Mutating a nanobody against a mycobacterial monooxygenase

The starting design is a nanobody (VHH) that sets its three binding loops, CDR1, CDR2 and CDR3, against an antibiotic biosynthesis monooxygenase from Mycobacterium. All structures and binding effects here are computed, presumably reasonable guesses rather than measurements.

Target sequence: MSVTVILELRFKPEEVAAGRELMGRALQDTRAFDGNLRTDVLIDEDDEAHWLIYELWESVDADEAYRRFRAGEGKLTQLPPLLAAPPVKTRYTTSDV

Starting nanobody: QVQLQESGGGLVQPGGSLRLSCAASGFFFKYARMSWVRQAPGEGREWVSYIGGPTKKTYYADSVKGRFTIARDNVKNTLYLLMDSLKSDDTAVYYCARANSRSRRKLRLSRFTVWGQGTQVTVSS

Modelled complex:
């Protein structure tokens, strides 16, 4: 059963350009990761430093394999210094309402 | 820097066999889904085969099912295409590509963001 993950990122205003460069490279790996069905970057129209990363995964197992990758080999050590706040990750199931 | 380098092409008789290789570097190969794509002279590119990362799920275009086998070696970061029962219609430049597909049923060429230089396969008749 597919799952949706929303990752909220809040960049320091002076670091948005660096964030775009870093995430542009990082999300290529995300989009190629086995089990990723879709990854979109949504940028707040009123705040270019406020992003939501929309991710669709084929299963919970696929999402968890990706998170282990980012906790290990794929760790984005350059990301935390660019952020004004810790990332917020929330996982959702899809409803037919 | 992401790089893909194909090799193993050549001239072969109809009914013959070849093994293509694709050396990958600059990305986390073992987690990535990979594909072979080909382009015949004067034609557009045609998707040939796909292999998942950890799942190793495989899919083939109808034109090659039962004759071609895709495989990967995650220790050597190498993708393979084993081609048997080759036909003149298989003559093409074969490309290795990193897939950015959202669905296996909707494998589209626009979803491949990294390509190799290609290797020529010629099936003489």
């Amino acid at each position: 059963m597919s799952v949706t993950v929303i990752l909220e990122l809040r960049f320091k205003p002076e670091e948005v350009a660096a964030g775009r460069e870093l995430m542009g490279r990082a999300l290529q790996d995300t989009r190629a990761f086995d089990g990723n069905l879709r990854t979109d970057v949504l940028i707040d129209e009123d705040d270019e430093a406020h992003w939501l990363i929309y991710e669709l995964w084929e299963s919970v197992d696929a999402d968890e394999a990706y998170r282990r990758f980012r906790a290990g080999e794929g760790k984005l050590t350059q990301l935390p210094p660019l952020l004004a706040a810790p990332p917020v990750k929330t996982r959702y199931t899809t409803s037919d309402v | 820097q992401v790089q893909l380098q194909e090799s193993g092409g050549g001239l072969v008789q109809p009914g013959g066999s070849l093994r293509l290789s694709c050396a990958a570097s600059g990305f986390f190969f073992k987690y990535a889904r990979m594909s072979w794509v080909r382009q015949a002279p004067g034609e557009g590119r045609e998707w040939v085969s796909y292999i998942g990362g950890p799942t190793k799920k495989t899919y083939y275009a109808d034109s090659v099912k039962g004759r071609f086998t895709i495989a990967r070696d995650n220790v050597k970061n190498t993708l393979y295409l084993l081609m048997d029962s080759l036909k003149s219609d298989d003559t093409a430049v074969y490309y290795c590509a990193r897939a950015n597909s959202r669905s296996r049923r909707k494998l589209r060429l626009s979803r491949f963001t990294v390509w190799g230089q290609g290797t020529q396969v010629t099936v003489s008749s």

Numbering runs sequentially along each chain, with no antibody scheme. In CDR1, Phe28 and Tyr31 lie against the target's helical Phe69, Lys30 pairs with target Glu73, and Arg33 hydrogen-bonds to the target backbone. CDR2 gathers around Asp34 in a target loop, while CDR3 reaches the target's Asp29, Arg31, Ala32 and Leu37. Each step mutates the reference, the best design so far.

1. Q: What do Thr55→Ser and Arg108→Asn do? Thr55 in CDR2 hydrogen-bonds to target Asp34 through backbone and side chain; Arg108 in CDR3 has no steady contact. A: The modelled interface improves, and both mutations enter the reference. Serine retains a hydroxyl and both bonds, and Asn108 stays clear of the target, so the contacts leave the gain unexplained.

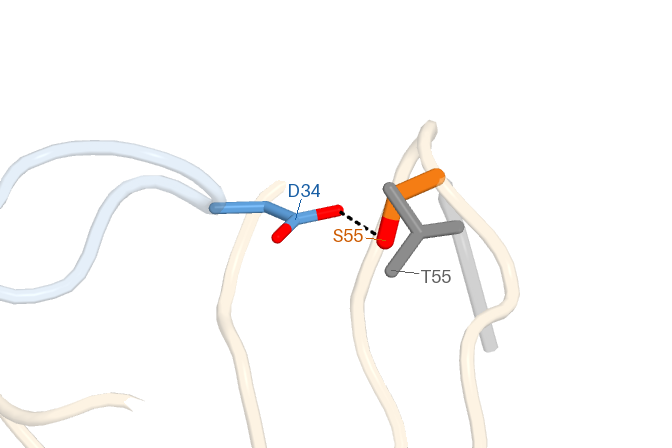
Thr55→Ser beside target Asp34, with the old side chain gray, the new one orange and the target blue. The close-ups each come from a single predicted structure, whose polar contacts are dashed; the text counts only contacts that most of the models share.

2. Q: How do Arg33→Thr and Gly52→Asp fare? Arg33 bonds to the backbone of target Arg31, Ala32 and Asn36, while Gly52 grazes target Asp34. A: Predicted affinity is lower. No reliable pose emerges. Threonine probably lacks arginine's reach, and the new aspartate may repel Asp34.

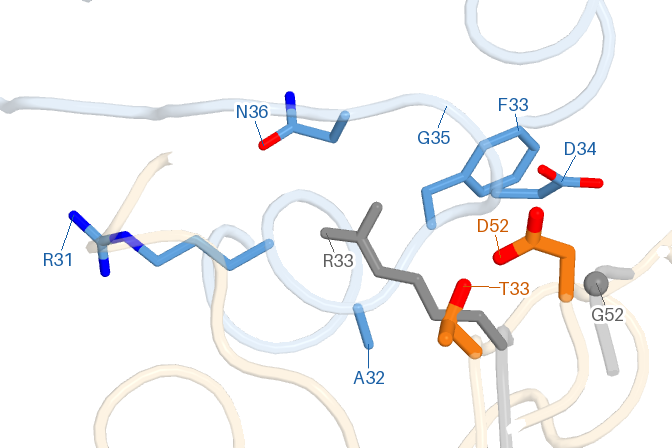
Arg33→Thr and Gly52→Asp beside the target stretch from Arg31 to Asn36.

3. Q: What follows from Tyr31→Met with Arg102→Tyr? Tyr31 rests on target Phe33, Phe69 and Glu73, hydrogen-bonding to Glu73 and the Asp34 backbone. Arg102 in CDR3 touches target Leu37. A: Computed binding goes down. The nanobody's placement becomes uncertain, plausibly because methionine offers neither a ring nor a hydroxyl, although either mutation could contribute.

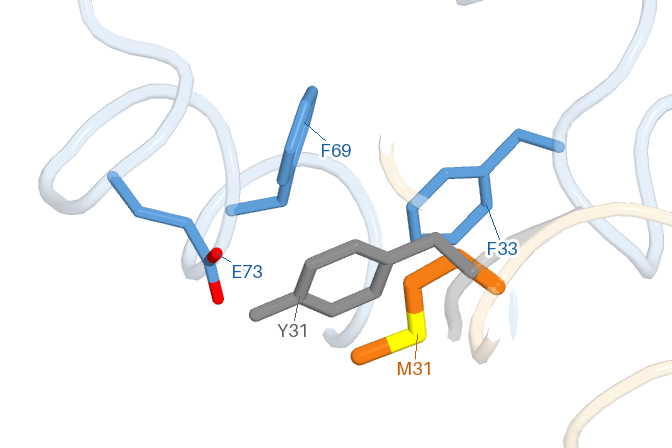
Tyr31→Met near target Phe33, Phe69 and Glu73.

4. Q: Gly52 in CDR2 only brushes target Asp34, so what does Gly52→Pro do? A: The modelled interaction gets weaker. Proline makes just as little contact, but binder Pro54 and Ser55 release Asp34, while Lys56 forms salt bridges to target Asp34 and Glu58. The rigid ring probably reshapes the loop.

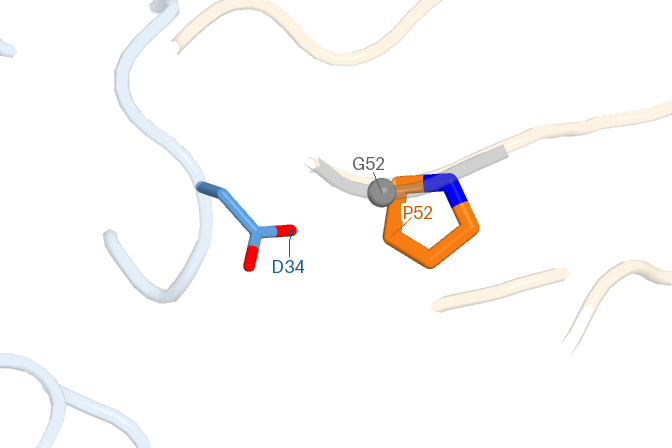
Gly52→Pro beside target Asp34.

5. Q: What about Tyr31→Leu with Arg102→Lys? The tyrosine meets target Phe33, Phe69 and Glu73, and the arginine meets target Leu37. A: The predicted loss is large. No dependable pose is found. Lysine preserves the charge at 102, so suspicion falls on the missing tyrosine, without proof.

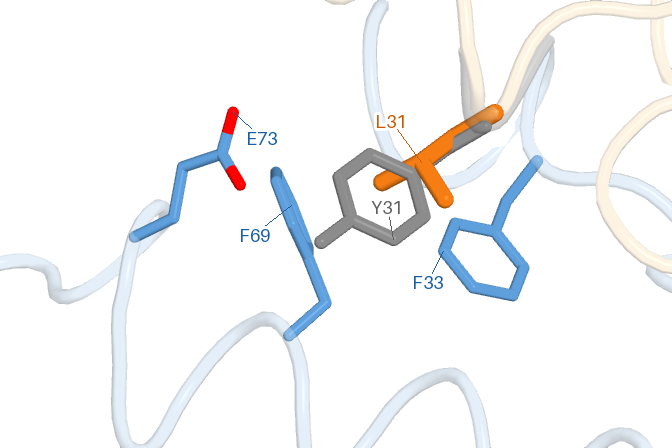
Tyr31→Leu near target Phe33, Phe69 and Glu73.

6. Q: What does Thr58→Ile do at a CDR2 position with no lasting target contact? A: Computed binding goes up sharply, and Ile58 joins the reference. It makes no steady contact either. Binder Pro54 now meets target Ala65, while Arg98 loses its salt bridge to target Asp29. An indirect effect on loop shape is possible, but the contacts hardly explain so large a gain.

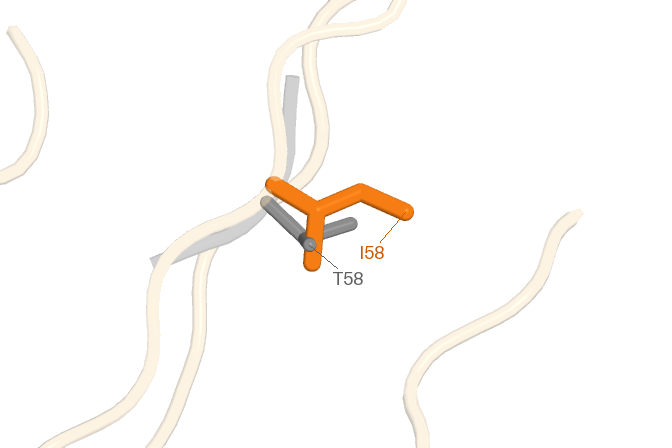
Thr58→Ile, with no target residue close enough to draw.

7. Q: Ser55 hydrogen-bonds twice to target Asp34; how does Ser55→Val fare? A: The modelled interface deteriorates badly. Valine keeps the backbone bond but puts a nonpolar side chain against the aspartate. Binder Pro54 leaves target Ala65, and Lys57 loses its salt bridge to target Glu58. The hydroxyl likely helps seat the whole loop.

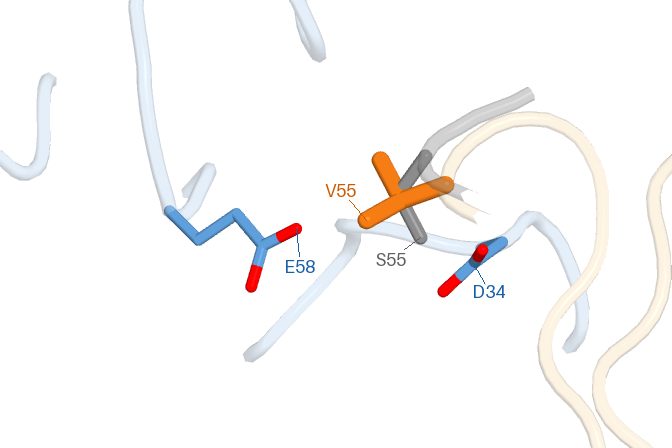
Ser55→Val with target Asp34 and Glu58.

8. Q: What comes of Tyr31→Arg with Arg102→Lys? Tyr31 covers target Phe33, Phe69 and Glu73, and Arg102 now shares a backbone hydrogen bond with target Leu37. A: Predicted affinity is far lower. The complex has no trustworthy arrangement, suggesting that positive charge near Glu73 cannot replace the aromatic ring.

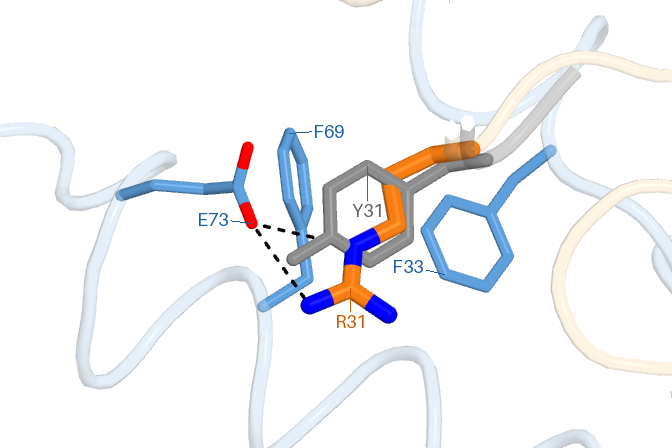
Tyr31→Arg near target Phe33, Phe69 and Glu73.

9. Q: How do Ala99→Arg and Arg102→Tyr act together? In CDR3, Ala99 skims target Arg31 and Ala32, and Arg102 bonds to the backbone of target Leu37. A: They bring a predicted gain, and both pass into the reference. Arg99 still makes little contact. Tyr102 lies against target Arg38 and pairs backbones with Thr39, while binder Arg104 gains a backbone bond to target Asp40 despite nearing the like-charged Arg38. A better fit along this target strand may be responsible, but neither mutation can be credited alone.

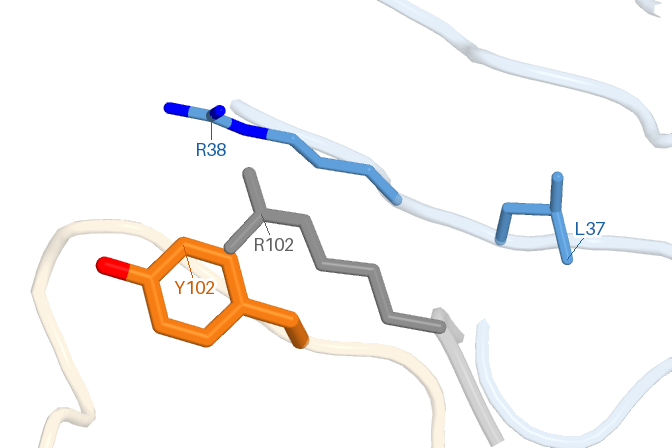
Arg102→Tyr beside target Leu37 and Arg38, with the old binder laid onto the new pose.

10. Q: Phe28 leans on target Asp29, Phe69 and Glu73; what does Phe28→Arg do? A: The modelled interaction gets much weaker. Arginine forms a salt bridge with Asp29, touches Phe69 and bonds to the Glu73 backbone, while binder Arg104 loses its bond to target Asp40. The new polar contacts apparently cannot repay the lost aromatic packing.

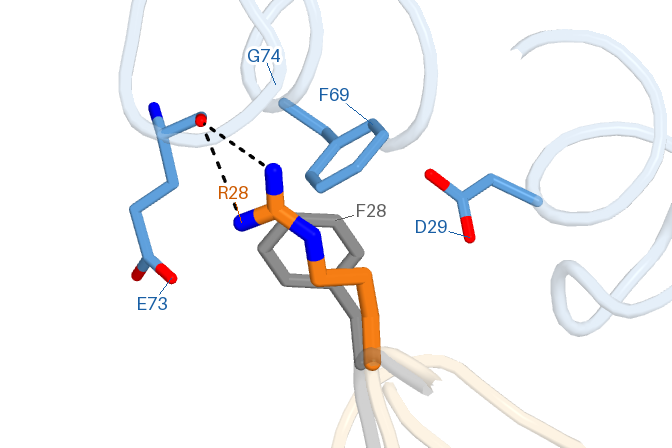
Phe28→Arg among target Asp29, Phe69, Glu73 and Gly74.

11. Q: What happens with Phe28→Val and Asn100→Trp? Phe28 spans target Asp29, Phe69 and Glu73, and Asn100 touches target Arg31. A: Computed binding goes down steeply. Tryptophan still meets Arg31, but valine misses Asp29, and binder Tyr31 no longer rests on Glu73. Valine may be too small, though tryptophan's bulk could also matter.

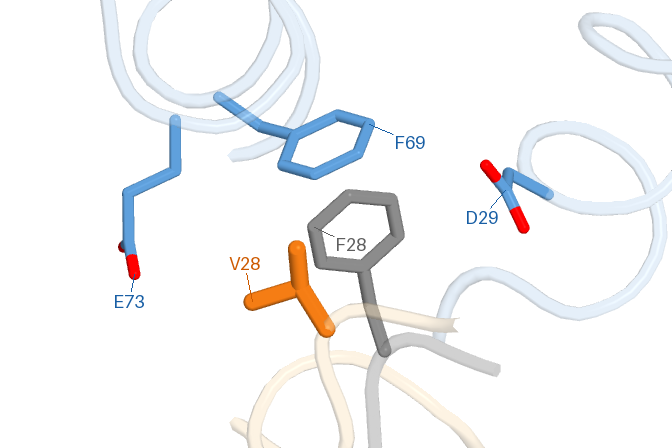
Phe28→Val with target Asp29, Phe69 and Glu73.

12. Q: What about Tyr31→Ser with Gly53→Arg? Tyr31 sits on target Phe33, Phe69 and Glu73, and the Gly53 backbone bonds to target Asp34. A: A large predicted loss follows. The nanobody cannot be placed with confidence. Serine probably leaves the aromatic patch uncovered, and arginine may crowd CDR2.

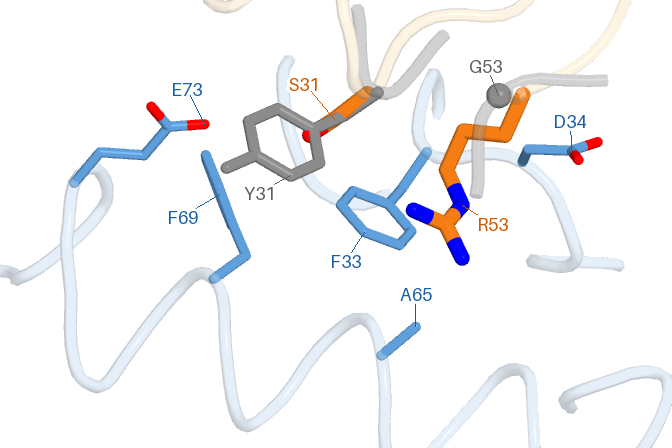
Tyr31→Ser and Gly53→Arg with target Phe33, Asp34, Ala65, Phe69 and Glu73.

13. Q: The binder's Ala32 lightly touches the target's Ala32 and Asp34; how does Ala32→Asp fare? A: Predicted affinity is much lower. The aspartate presses on target Ala32, while binder Phe28 leaves target Asp29 and Ser101 loses packing against target Arg31 and Asn36. Negative charge is probably unwelcome so near Asp29 and Asp34.

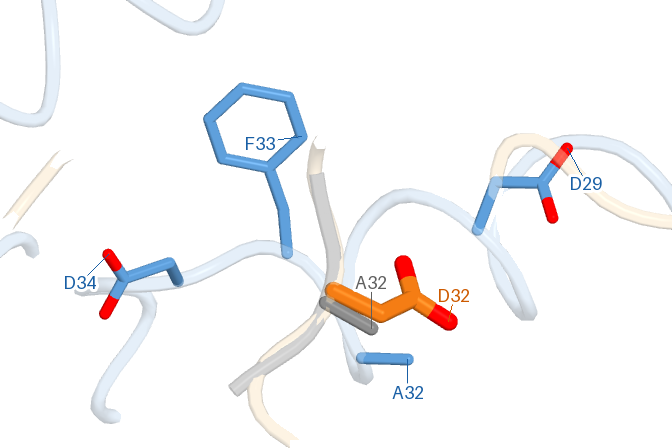
Binder Ala32→Asp beside target Asp29, Ala32, Phe33 and Asp34.

14. Q: What does Ser55→Tyr do where serine makes two hydrogen bonds to target Asp34? A: The modelled interface deteriorates markedly. Tyrosine only grazes target Asp34, Asp61 and Ala62. Both bonds vanish, as does one from binder Tyr50 to Asp34. A hydroxyl seems useful here only on a short side chain.

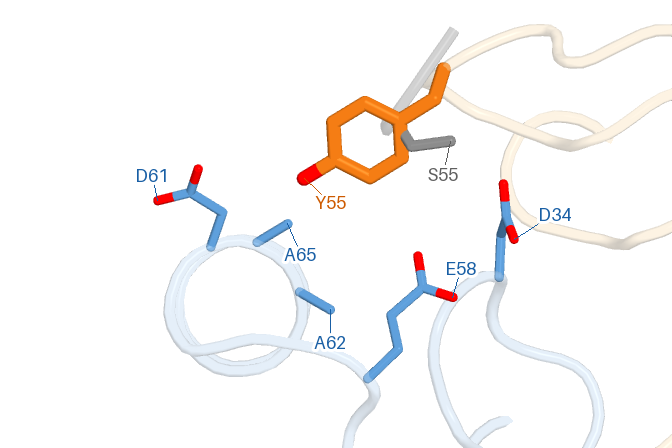
Ser55→Tyr with target Asp34, Glu58, Asp61, Ala62 and Ala65.

15. Q: What results from Ala32→Gly with Tyr50→Val? Binder Ala32 brushes target Ala32 and Asp34, and Tyr50 hydrogen-bonds to that aspartate. A: The modelled interaction gets weaker. Glycine keeps the faint contacts, valine makes no steady one, and binder Tyr102 leaves target Arg38 and Thr39. The lost bond or a looser CDR1 could be responsible.

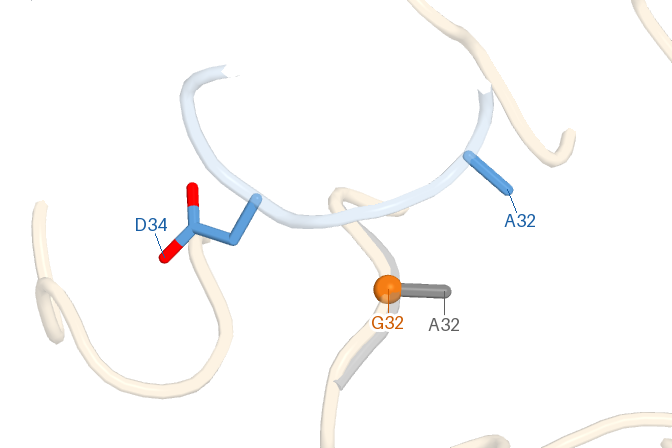
Binder Ala32→Gly beside target Ala32 and Asp34.

16. Q: Tyr102 lies on target Arg38 and pairs backbones with Thr39; what does Tyr102→Asp do? A: Predicted affinity is about the same, and the reference keeps tyrosine. Aspartate gives up the packing but preserves the backbone bond, suggesting that the ring is dispensable.

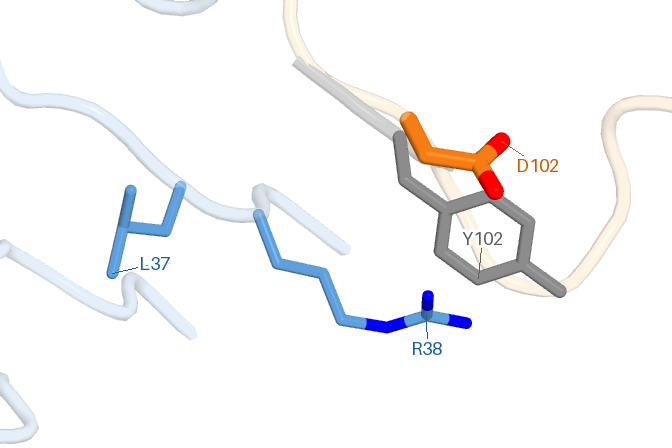
Tyr102→Asp beside target Leu37 and Arg38.

17. Q: How do Ala32→Phe and Gly53→Phe fare? Binder Ala32 scarcely reaches target Ala32 and Asp34, and the Gly53 backbone bonds to Asp34. A: Computed binding goes down. Phe53 keeps that bond, and Phe32 contacts target Asp29, Ala32, Phe33 and Phe69. However, binder Phe28, Tyr50 and Pro54 each lose a contact, so the added rings may displace well-placed neighbours.

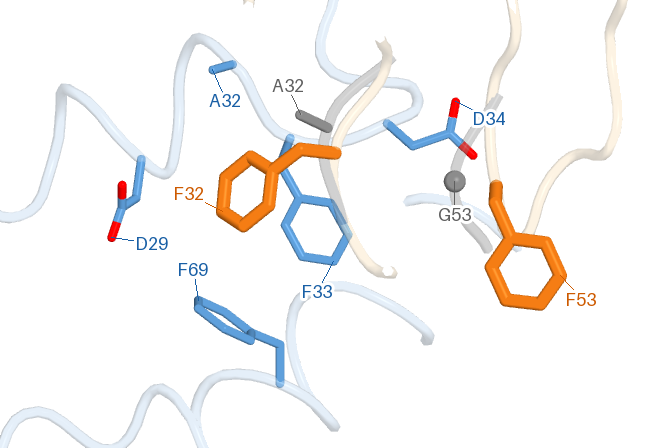
Binder Ala32→Phe and Gly53→Phe with target Asp29, Ala32, Phe33, Asp34 and Phe69.

18. Q: What follows from Phe28→Trp with Ser55→Asp? Phe28 touches target Asp29, Phe69 and Glu73, and Ser55 bonds to target Asp34. A: The pair gives a large predicted loss. Tryptophan misses Asp29, and Asp55 trades the hydrogen bonds for a negative charge near target Asp34 and Glu58. Repulsion is a likely contributor, though the two effects are not separated.

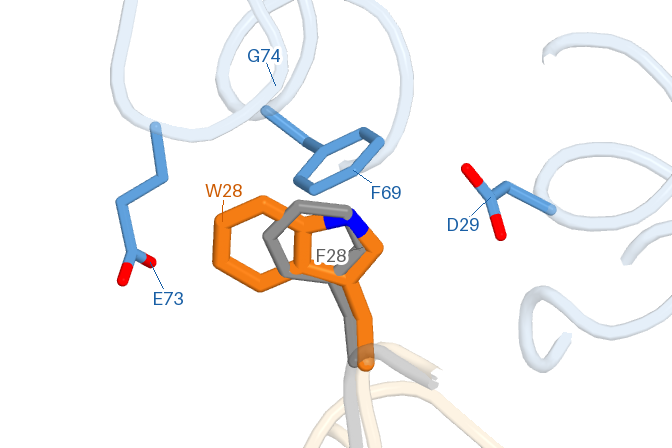
Phe28→Trp among target Asp29, Phe69, Glu73 and Gly74.

19. Q: What do Ser55→Ile and Ser101→Leu do? Ser55 bonds to target Asp34; Ser101 nestles against target Arg31, Asn36 and Leu37, hydrogen-bonding to the first two. A: The modelled interaction gets far weaker. Isoleucine merely rests on Asp34, leucine hardly touches Arg31 and Leu37, and binder Tyr102 leaves target Arg38 and Thr39. Both sites probably suit small polar residues, although only position 55 is also tested alone.

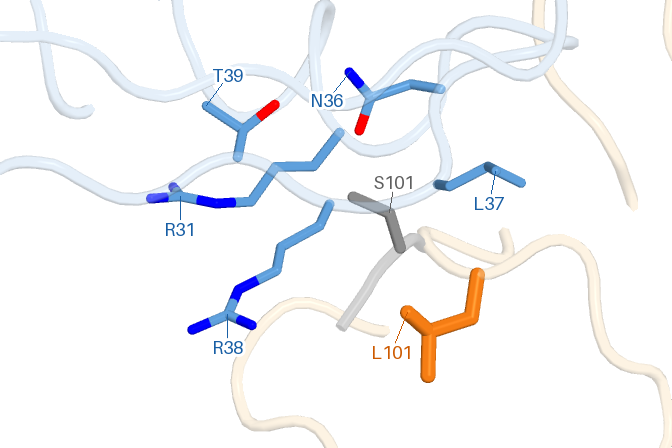
Ser101→Leu with target Arg31, Asn36, Leu37, Arg38 and Thr39.

The best design is the reference from step 9, carrying Thr55→Ser, Thr58→Ile, Ala99→Arg, Arg102→Tyr and Arg108→Asn. Its predicted affinity is far higher than the starting design's, and its interface is modelled with confidence.

Final nanobody: QVQLQESGGGLVQPGGSLRLSCAASGFFFKYARMSWVRQAPGEGREWVSYIGGPSKKIYYADSVKGRFTIARDNVKNTLYLLMDSLKSDDTAVYYCARRNSYSRRKLNLSRFTVWGQGTQVTVSS

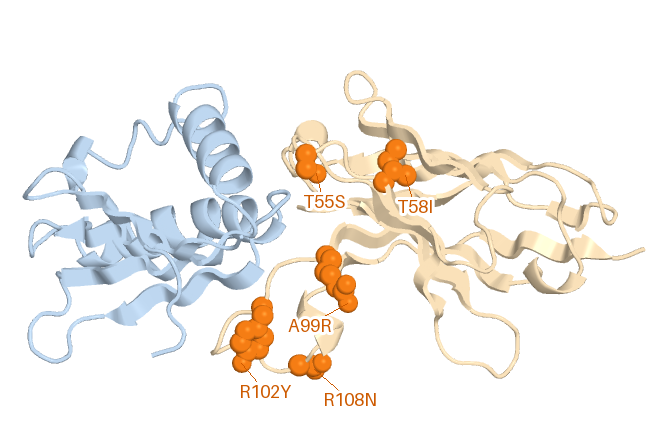
The whole final complex, target pale blue and binder pale orange, with side chains that differ from the start as orange spheres.

Against this target, the predictions favor aromatic rings in CDR1: Phe28 and Tyr31 over the patch around target Phe69, with Arg33 reaching the target backbone. The evidence for Tyr31 and Arg33 comes only from paired mutations. In CDR2 they favor hydrogen bonds to target Asp34 from Tyr50, the Gly53 backbone and a short hydroxyl side chain at 55, along with glycine at 52 and isoleucine at 58, away from the contact surface. In CDR3 they appear to favor a small polar residue at 101 and backbone pairing with target Thr39, for which tyrosine or aspartate at 102 serves about equally.

The predictions argue against acidic residues near target Asp34, nonpolar or bulky side chains at binder position 55, proline at 52 and removal of the CDR1 rings. An added salt bridge or extra packing brings no predicted gain here when it unsettles these core contacts.